Reading mutations at a minibinder interface

The starting design is a 78-residue minibinder against 4,5:9,10-diseco-3-hydroxy-5,9,17-trioxoandrosta-1(10),2-diene-4-oate hydrolase from Alphaproteobacteria. Its second and third helices lie against the target, while its fourth helix and tail reach among aromatic and aliphatic side chains. Every complex here is a computer model, and every outcome is predicted rather than measured.

Target: MVTRAYTQCRYGQMHYREAAPENPTAPTVILLHQNPSSSYEYELLIDALATDRRVIAFDTPGYGMSDPPPAPLDMAGYAASFSDAIDALAIAGPVDVYGFHTGALLTMELALLRGDKVARIAMTGIPMYPEEKRAELLKNVVETPANDDAGTAILSMLPRLWDYVVGQRDRRVPLERAIRSFADKAWMLDRSSWAYRGVWSYDYTRITGLTLPALLLQPDEQLREASLEAAALIPGITIRHMPDLNRDIFEFAQERIANELRLFFD

Starting design: SEEEREEAIQKLRDKIEEIRNGPDGDSEEGRHMIRQLELLIQELEMADPSDANFERLISMVSFDDGDFFLLLYAGFSL

Backbone model:
Amino acid sequence: MVTRAYTQCRYGQMHYREAAPENPTAPTVILLHQNPSSSYEYELLIDALATDRRVIAFDTPGYGMSDPPPAPLDMAGYAASFSDAIDALAIAGPVDVYGFHTGALLTMELALLRGDKVARIAMTGIPMYPEEKRAELLKNVVETPANDDAGTAILSMLPRLWDYVVGQRDRRVPLERAIRSFADKAWMLDRSSWAYRGVWSYDYTRITGLTLPALLLQPDEQLREASLEAAALIPGITIRHMPDLNRDIFEFAQERIANELRLFFD
Amino acid sequence: SEEEREEAIQKLRDKIEEIRNGPDGDSEEGRHMIRQLELLIQELEMADPSDANFERLISMVSFDDGDFFLLLYAGFSL
């Protein structure tokens, strides 16, 4: 049964979802979500993967139900908060980490920060676009005007967000789950740009320093080409192509993802 | 300005026609892209030119095709 709880990090409370078998036989797996989102997107994957190991999905600071940082952080800053949470939970032994989109960058930064704790990593969706493109996207994020009391920008965007999350969803995604995913994104719109500052400013020379076993799970989704470019920088990375899967993979392919993660994390 | 609005809307209409006439003209992905562009046109039609949101929309539409769709979708899910 997936349960919800809070732990501590340097910014206050960090919300998480988890499940565990009575007697785990493998290291704890940590799941890091995309932005804007929450550990909710992993609810089905947690259940699927927790048959033989503890599985914990954190809410990134400022997203979901976790307390916000006082200002936008870079990817290393978010990773430090997860490091705090791991220590606060007193997790025995090494952990394995999986991240999706922004969570993929956070996974790599957490591994760099906690080589003493992180044994293996897996990722889907590494947004390593060309440097000039990332600089232009960063400029756009930094120059985005603050929201006002009328909520004009937020209200203007909601129909497009609904269409993207709910209207365009894979037919296997139940309406009630899509509505919840929409809500997770919608109430974060005031801070949606905060993590993106870290995403578009990320220094990819750092990932050449990863020396631990790494997996890229590669569905047919928007970050495919960028992810393959990033994988070329990571020594010894294993790539598992999944061309029949799309962006909604955690809503209908959770068992297949869980099986791939178990195989790699053993 | 109203000139900027009309220019932006026409650029979006041109993108819609490119999709309709291209390899995705009858695909589900093409229909999804067109719907997003139609909704963005509605935003531009309703936006107050003196509002910061109008300036943001104009800036977004000014990106080249590849960067435009990246910017559009990354804002929802990245």
């Amino acid at each position: 049964m997936v349960t919800r709880a809070y732990t501590q990090c340097r910014y206050g409370q960090m919300h998480y979802r988890e499940a565990a078998p009575e007697n785990p036989t493998a290291p704890t797996v940590i799941l890091l979500h995309q932005n804007p989102s929450s550990s909710y997107e992993y609810e089905l994957l947690i259940d699927a993967l927790a048959t033989d190991r503890r599985v914990i999905a954190f809410d990134t600071p400022g997203y979901g139900m976790s307390d916000p940082p006082p200002a936008p952080l870079d990817m290393a800053g978010y990773a430090a908060s997860f490091s705090d949470a791991i220590d606060a939970l007193a997790i025995a032994g090494p952990v394995d980490v999986y991240g999706f989109h922004t969570g993929a960058l956070l996974t790599m930064e957490l591994a760099l920060l906690r080589g003493d704790k992180v044994a293996r990593i897996a990722m889907t969706g590494i947004p390593m676009y060309p440097e000039e493109k990332r600089a232009e996207l960063l400029k756009n994020v930094v120059e985005t005007p603050a929201n006002d009391d009328a909520g004009t920008a937020i209200l203007s965007m909601l129909p497009r967000l609904w269409d993207y999350v709910v209207g365009q969803r894979d037919r296997r995604v139940p309406l009630e789950r899509a509505i919840r995913s929409f809500a997770d994104k919608a109430w974060m719109l005031d801070r949606s740009s905060w993590a993106y500052r870290g995403v578009w400013s990320y220094d990819y020379t750092r990932i050449t320093g990863l020396t631990l076993p790494a997996l890229l799970l590669q569905p047919d989704e928007q970050l495919r080409e960028a992810s393959l470019e990033a994988a070329a920088l990571i020594p010894g990375i294993t790539i598992r192509h999944m061309p029949d899967l799309n962006r909604d993979i955690f809503e209908f392919a959770q068992e297949r993802i869980a099986n791939e993660l178990r195989l790699f994390f053993d | 300005s109203e000139e900027e609005r009309e220019e932006a809307i026409q650029k979006l209409r041109d993108k819609i026609e490119e999709i309709r006439n291209g390899p995705d003209g009858d695909s589900e992905e093409g229909r999804h892209m067109i719907r997003q562009l139609e909704l963005l046109i509605q935003e531009l039609e309703m936006a107050d030119p003196s509002d910061a949101n109008f300036e943001r929309l104009i800036s977004m539409v000014s990106f080249d095709d590849g960067d435009f769709f990246l910017l559009l979708y990354a804002g929802f899910s990245l």

Each mutant is compared with the parent sequence, the best design so far, and only an improvement is carried forward. Residues numbered above 100 are the target's; the rest are the binder's unless stated otherwise.

Mutant 1 is H32N+R56Y+A74S. Beforehand, H32 touches target Q168, R56 touches P145 near R160, and the A74 backbone hydrogen-bonds to Y196. Will the target be bound less tightly?

Prediction: No, more tightly, making this the parent sequence. Y56 hydrogen-bonds to N140 and lies against E143, T144 and P145, while R35 gains a salt bridge to D163. Broader packing and less repulsion from R160 may help, though no mutation is isolated.

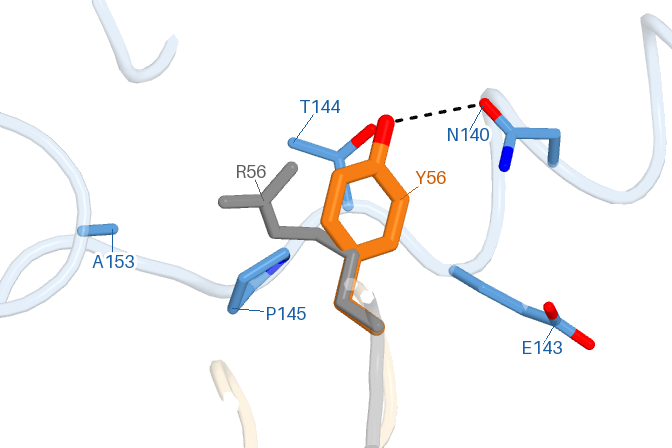
R56Y is shown with the old side chain gray, the new orange, and target residues including N140 and P145 blue. Only one of the repeated predictions is pictured each time, with dashes for its possible hydrogen bonds; the text counts only contacts that most of the models share.

Mutant 2 is Q36A+L72I. Q36 hydrogen-bonds to target D163 and the R160 backbone; L72 grazes R160. True or false: these mutations would cost some binding.

Prediction: True, much is lost. I72 gains a backbone hydrogen bond to R160, but alanine cannot make glutamine's two bonds, probably the greater loss.

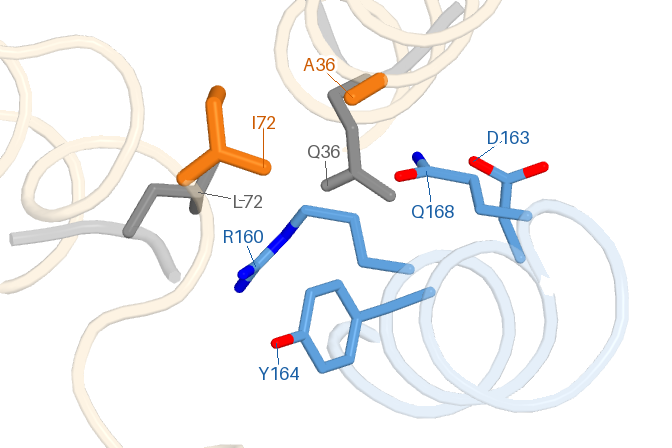
Q36A+L72I is shown beside target R160 and D163.

Mutant 3 is L39M+D51P. L39 rests on target P159, R160 and D163; D51 brushes T152. True or false: it binds less tightly than the parent sequence.

Prediction: True, less tightly. M39 keeps the same partners and P51 has no lasting contact, so the contacts offer little explanation.

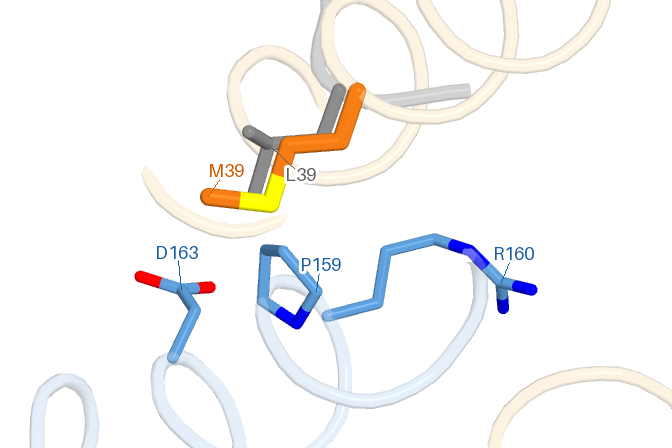
L39M is shown beside target P159, R160 and D163.

Mutant 4 is N53S+L70S+L78S. N53 touches target A153; L70 meets Y129, K133 and L137; L78 nestles among P127, Y196, V199, W200 and L223. Will the hold weaken?

Prediction: Yes, greatly. S70 hydrogen-bonds to K133, and S78 keeps its backbone bonds but packs only against Y196. Serine is probably too small and polar for these largely hydrophobic sites.

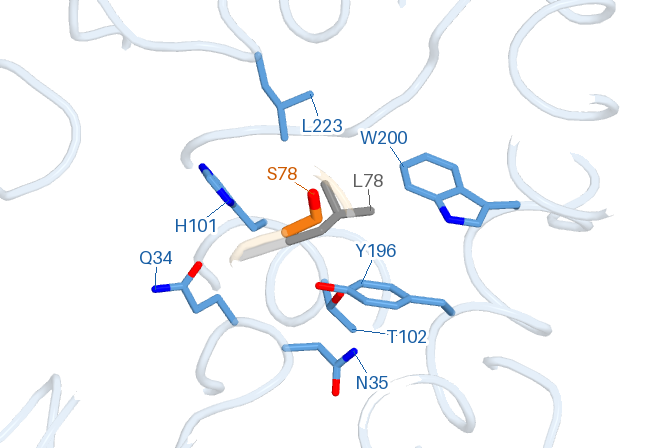
L78S is shown among target Y196, W200 and L223.

Mutant 5 is D51H+G75Q. D51 only brushes target T152, and G75 skims target P36 and Y196. True or false: the pair would cost some binding.

Prediction: False; it gains binding and becomes the parent sequence. H51 hydrogen-bonds to D148 and rests on T152, while Q75 makes only glancing contacts. Replacing an acid near acidic D148 with a hydrogen-bond donor plausibly helps, though Q75 may contribute.

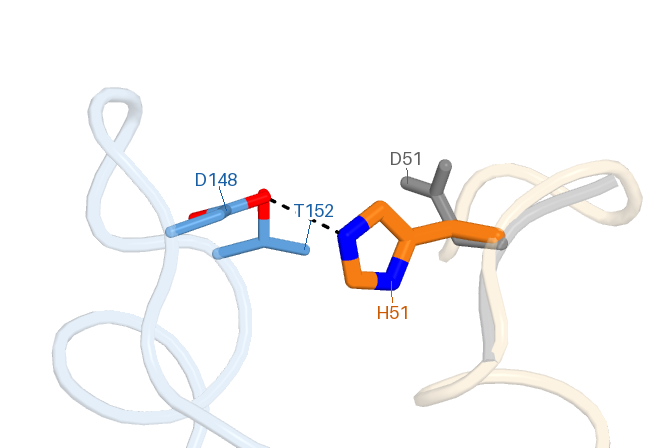
D51H is shown beside target D148 and T152.

Mutant 6 is N53Y+L78I. N53 touches target A153, and L78 occupies the hydrophobic pocket around W200. True or false: it binds less tightly than the parent sequence.

Prediction: False; binding is roughly equal, and the parent sequence stays. Y53 adds P145 and S156, while I78 loses only P127. Isoleucine seems to preserve enough hydrophobic bulk, or the two changes may offset each other.

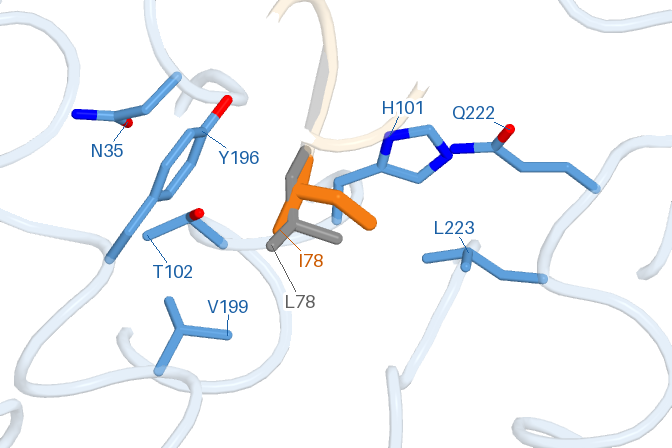
L78I is shown among target Y196, V199 and L223.

Mutant 7 is L70Q+L72A. L70 lies against target Y129, K133 and L137; L72 grazes R160. Will the target be bound less tightly?

Prediction: Yes, less tightly. Q70 retains only Y129, and A72 has no lasting contact. A polar amide probably covers this patch less well than leucine.

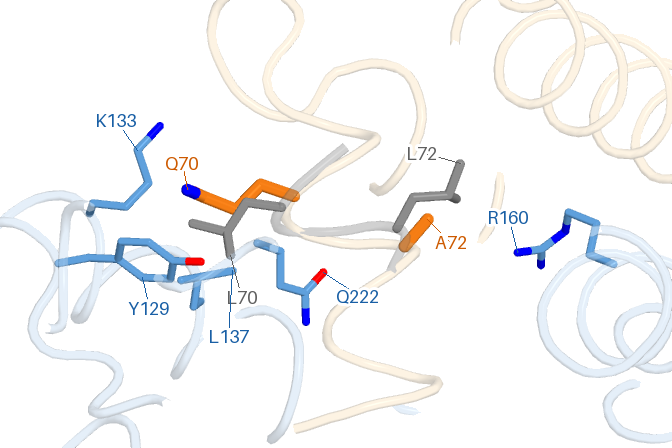
L70Q+L72A is shown with target Y129, K133, L137 and R160.

Mutant 8 is M60Y+L72W. Both original residues skim target R160, and M60 also skims N140. True or false: these mutations would cost some binding.

Prediction: True, a great deal. Neither ring gains firm contact, while Y56 loses N140. The added bulk may displace neighbouring contacts.

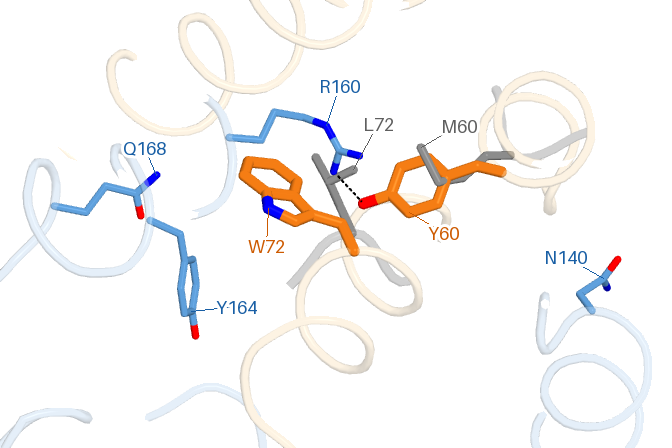
M60Y+L72W is shown with target N140, R160 and Y164.

Mutant 9 is M60E+L70Y. M60 lightly contacts target N140 and R160; L70 covers Y129, K133 and L137. True or false: it binds less tightly than the parent sequence.

Prediction: True, far less tightly. Y70 trades K133 and L137 for Q222, E60 finds no stable partner, and E43 and H51 lose hydrogen bonds. Tyrosine may fit poorly enough to shift the binder.

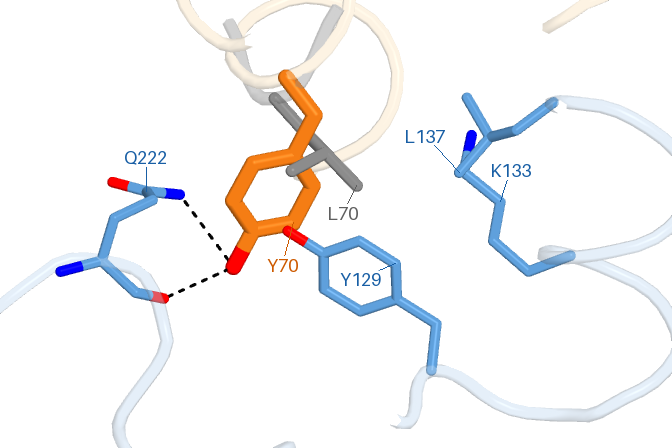
L70Y is shown among target Y129, K133, L137 and Q222.

Mutant 10 is Q36A+E43Q+S74M. Q36 hydrogen-bonds to target R160 and D163, E43 forms a salt bridge with R160, and the S74 backbone bonds to Y196. Will binding weaken?

Prediction: Yes, it weakens. M74 adds packing against Y196 and W200, and Q43 hydrogen-bonds to R160. These gains apparently fail to replace the salt bridge and the bonds of Q36.

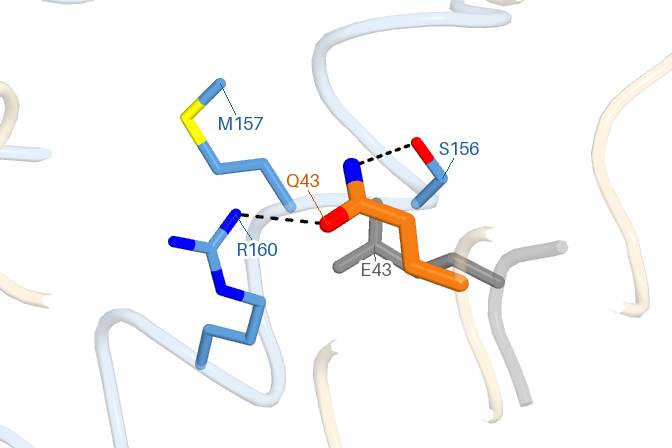
E43Q is shown beside target S156, M157 and R160.

Mutant 11 is Y56N+L70I+Q75M. Y56 contacts target N140 and E143 through P145, L70 covers the Y129 patch, and Q75 makes glancing contacts. True or false: the trio would cost some binding.

Prediction: True, binding is lost. I70 keeps its partners and adds W200, and the M75 backbone bonds to Y196, but N56 touches only V142. Losing the tyrosine's broad surface is a likely cause.

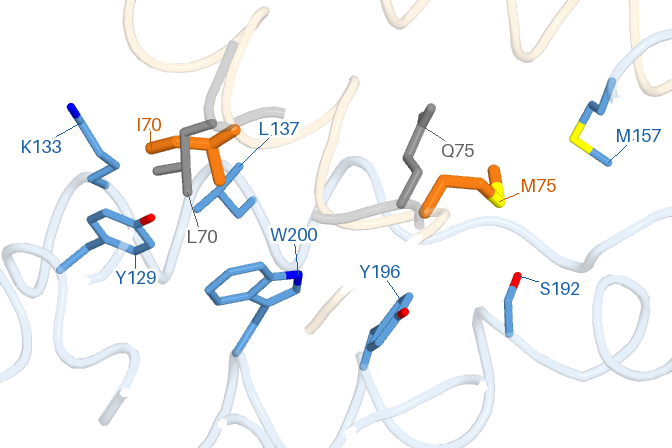
L70I+Q75M is shown with target Y129, L137, Y196 and W200.

Mutant 12 is L39M+L72Q. L39 rests on target P159, R160 and D163; L72 brushes R160. True or false: it binds less tightly than the parent sequence.

Prediction: True, less tightly. M39 keeps its partners and Q72 hydrogen-bonds to R160, but L71 leaves L137 and Y73 exchanges Y164 for new partners. The fourth helix may be disturbed, although L39M is also suspect, having now appeared in two weaker mutants.

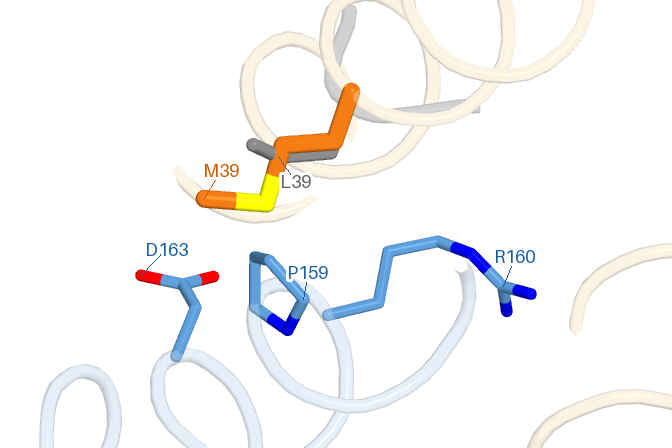
L39M is shown against target P159, R160 and D163.

Mutant 13 is Q75P+L78P. Q75 touches the target lightly; L78 fills its pocket, with backbone hydrogen bonds to target N35, T102 and Y196. Will the target be held less tightly?

Prediction: Yes, less tightly. P75 meets M157, but P78 loses Y196 and V199, and S74 and S77 lose hydrogen bonds. Proline's rigid backbone may distort the last helix and tail.

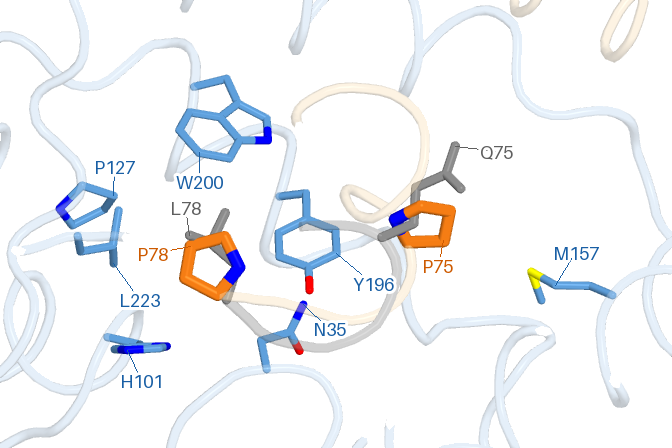
Q75P+L78P is shown with target M157, Y196 and W200.

Mutant 14 is E43P+H51I+Y56N. E43 bonds to target S156 and R160, H51 to D148, and Y56 to N140. True or false: these mutations would cost some binding.

Prediction: True, and the loss is large. All those bonds disappear, which probably explains it; proline may also disrupt the second helix.

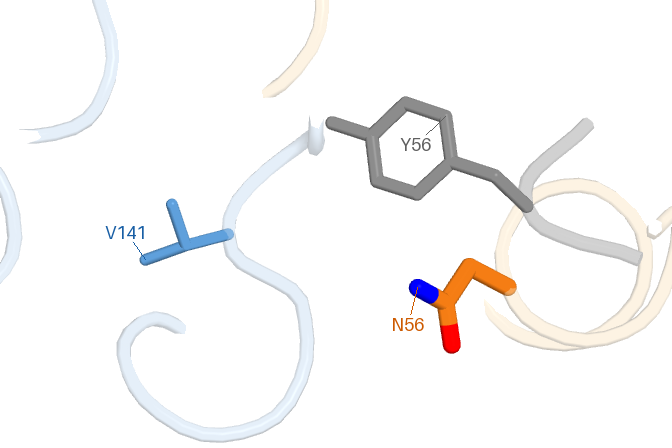
Y56N is shown near target V141, with the old binder laid onto the new pose.

Mutant 15 is Q36H+N53E+L78V. Q36 bonds to target R160 and D163, N53 touches A153, and L78 sits in the W200 pocket. True or false: it binds less tightly than the parent sequence.

Prediction: True, much less tightly. E53 adds P145, but H36 loses the bond to R160, the shorter V78 misses V199 and L223, and H51 leaves D148. Several losses probably add up.

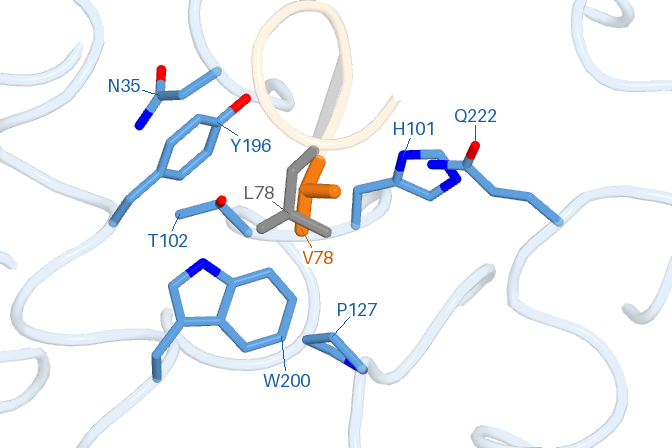
L78V is shown among target P127, Y196 and W200.

Mutant 16 is N53Y+Y56D+Q75I. N53 touches target A153, Y56 covers N140 and E143 through P145, and Q75 makes little contact. Will the hold weaken?

Prediction: Yes, it weakens. Y53 and I75 gain packing, but D56 only skims E143 and P145. The missing ring again seems costly, and acidic E143 may repel aspartate.

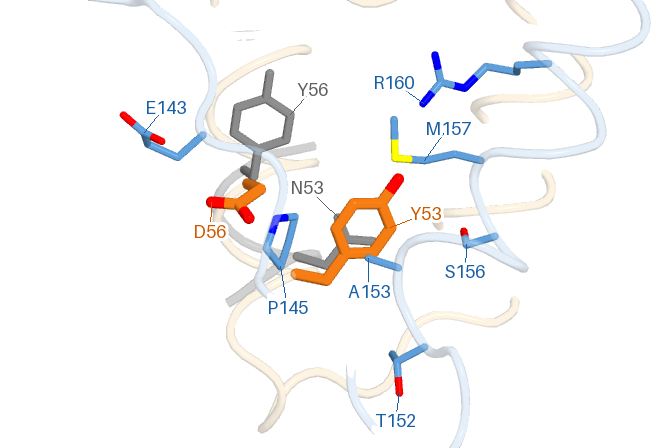
N53Y+Y56D is shown with target E143, P145 and A153.

Mutant 17 is L39Q+E43W. L39 lies on target P159, R160 and D163; E43 bonds to S156 and R160. True or false: the pair would cost some binding.

Prediction: True, much is lost. Q39 hydrogen-bonds to the R160 backbone but leaves D163, while W43 rests on L155 and S156. Packing probably cannot replace glutamate's charge pairing.

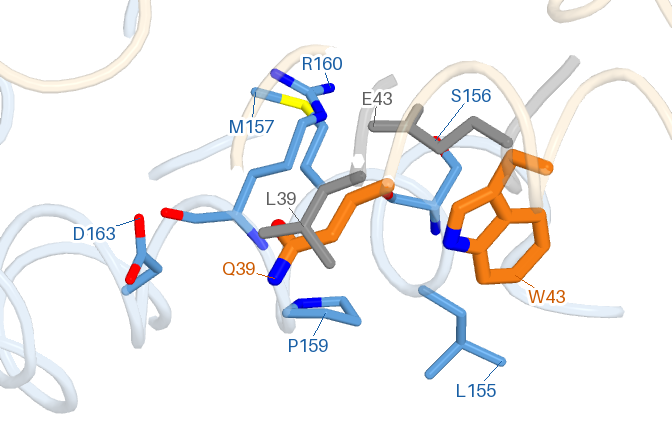
L39Q+E43W is shown with target S156, P159 and R160.

The best design overall is mutant 5, which carries H32N+D51H+R56Y+A74S+G75Q. It is predicted to bind more tightly than the starting design, with a confidently modelled interface.

Final design: SEEEREEAIQKLRDKIEEIRNGPDGDSEEGRNMIRQLELLIQELEMADPSHANFEYLISMVSFDDGDFFLLLYSQFSL

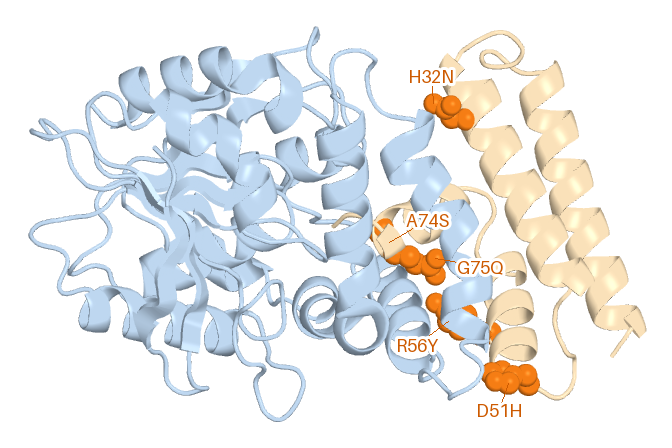
The final complex is shown with the target pale blue, the binder pale orange, and side chains that differ from the start as orange spheres.

Because mutations always come in groups here, individual preferences are inferences. The predictions favor hydrophobic anchors near the binder's end: leucine at 70 against target Y129, K133 and L137, and leucine, or perhaps isoleucine, at 78 beside Y196 and W200. Around target R160, they favor hydrogen-bonding Q36, aliphatic L39 and negatively charged E43. They also favor tyrosine at 56, reaching N140 and P145, and histidine at 51, facing D148.

The models argue against shrinking the anchors or making them polar, removing the charge at 43, crowding 60 and 72 with large rings, and placing proline in the contacting helices or tail. A new contact alone is a poor guide, since many mutants gain one and are still predicted to bind less tightly.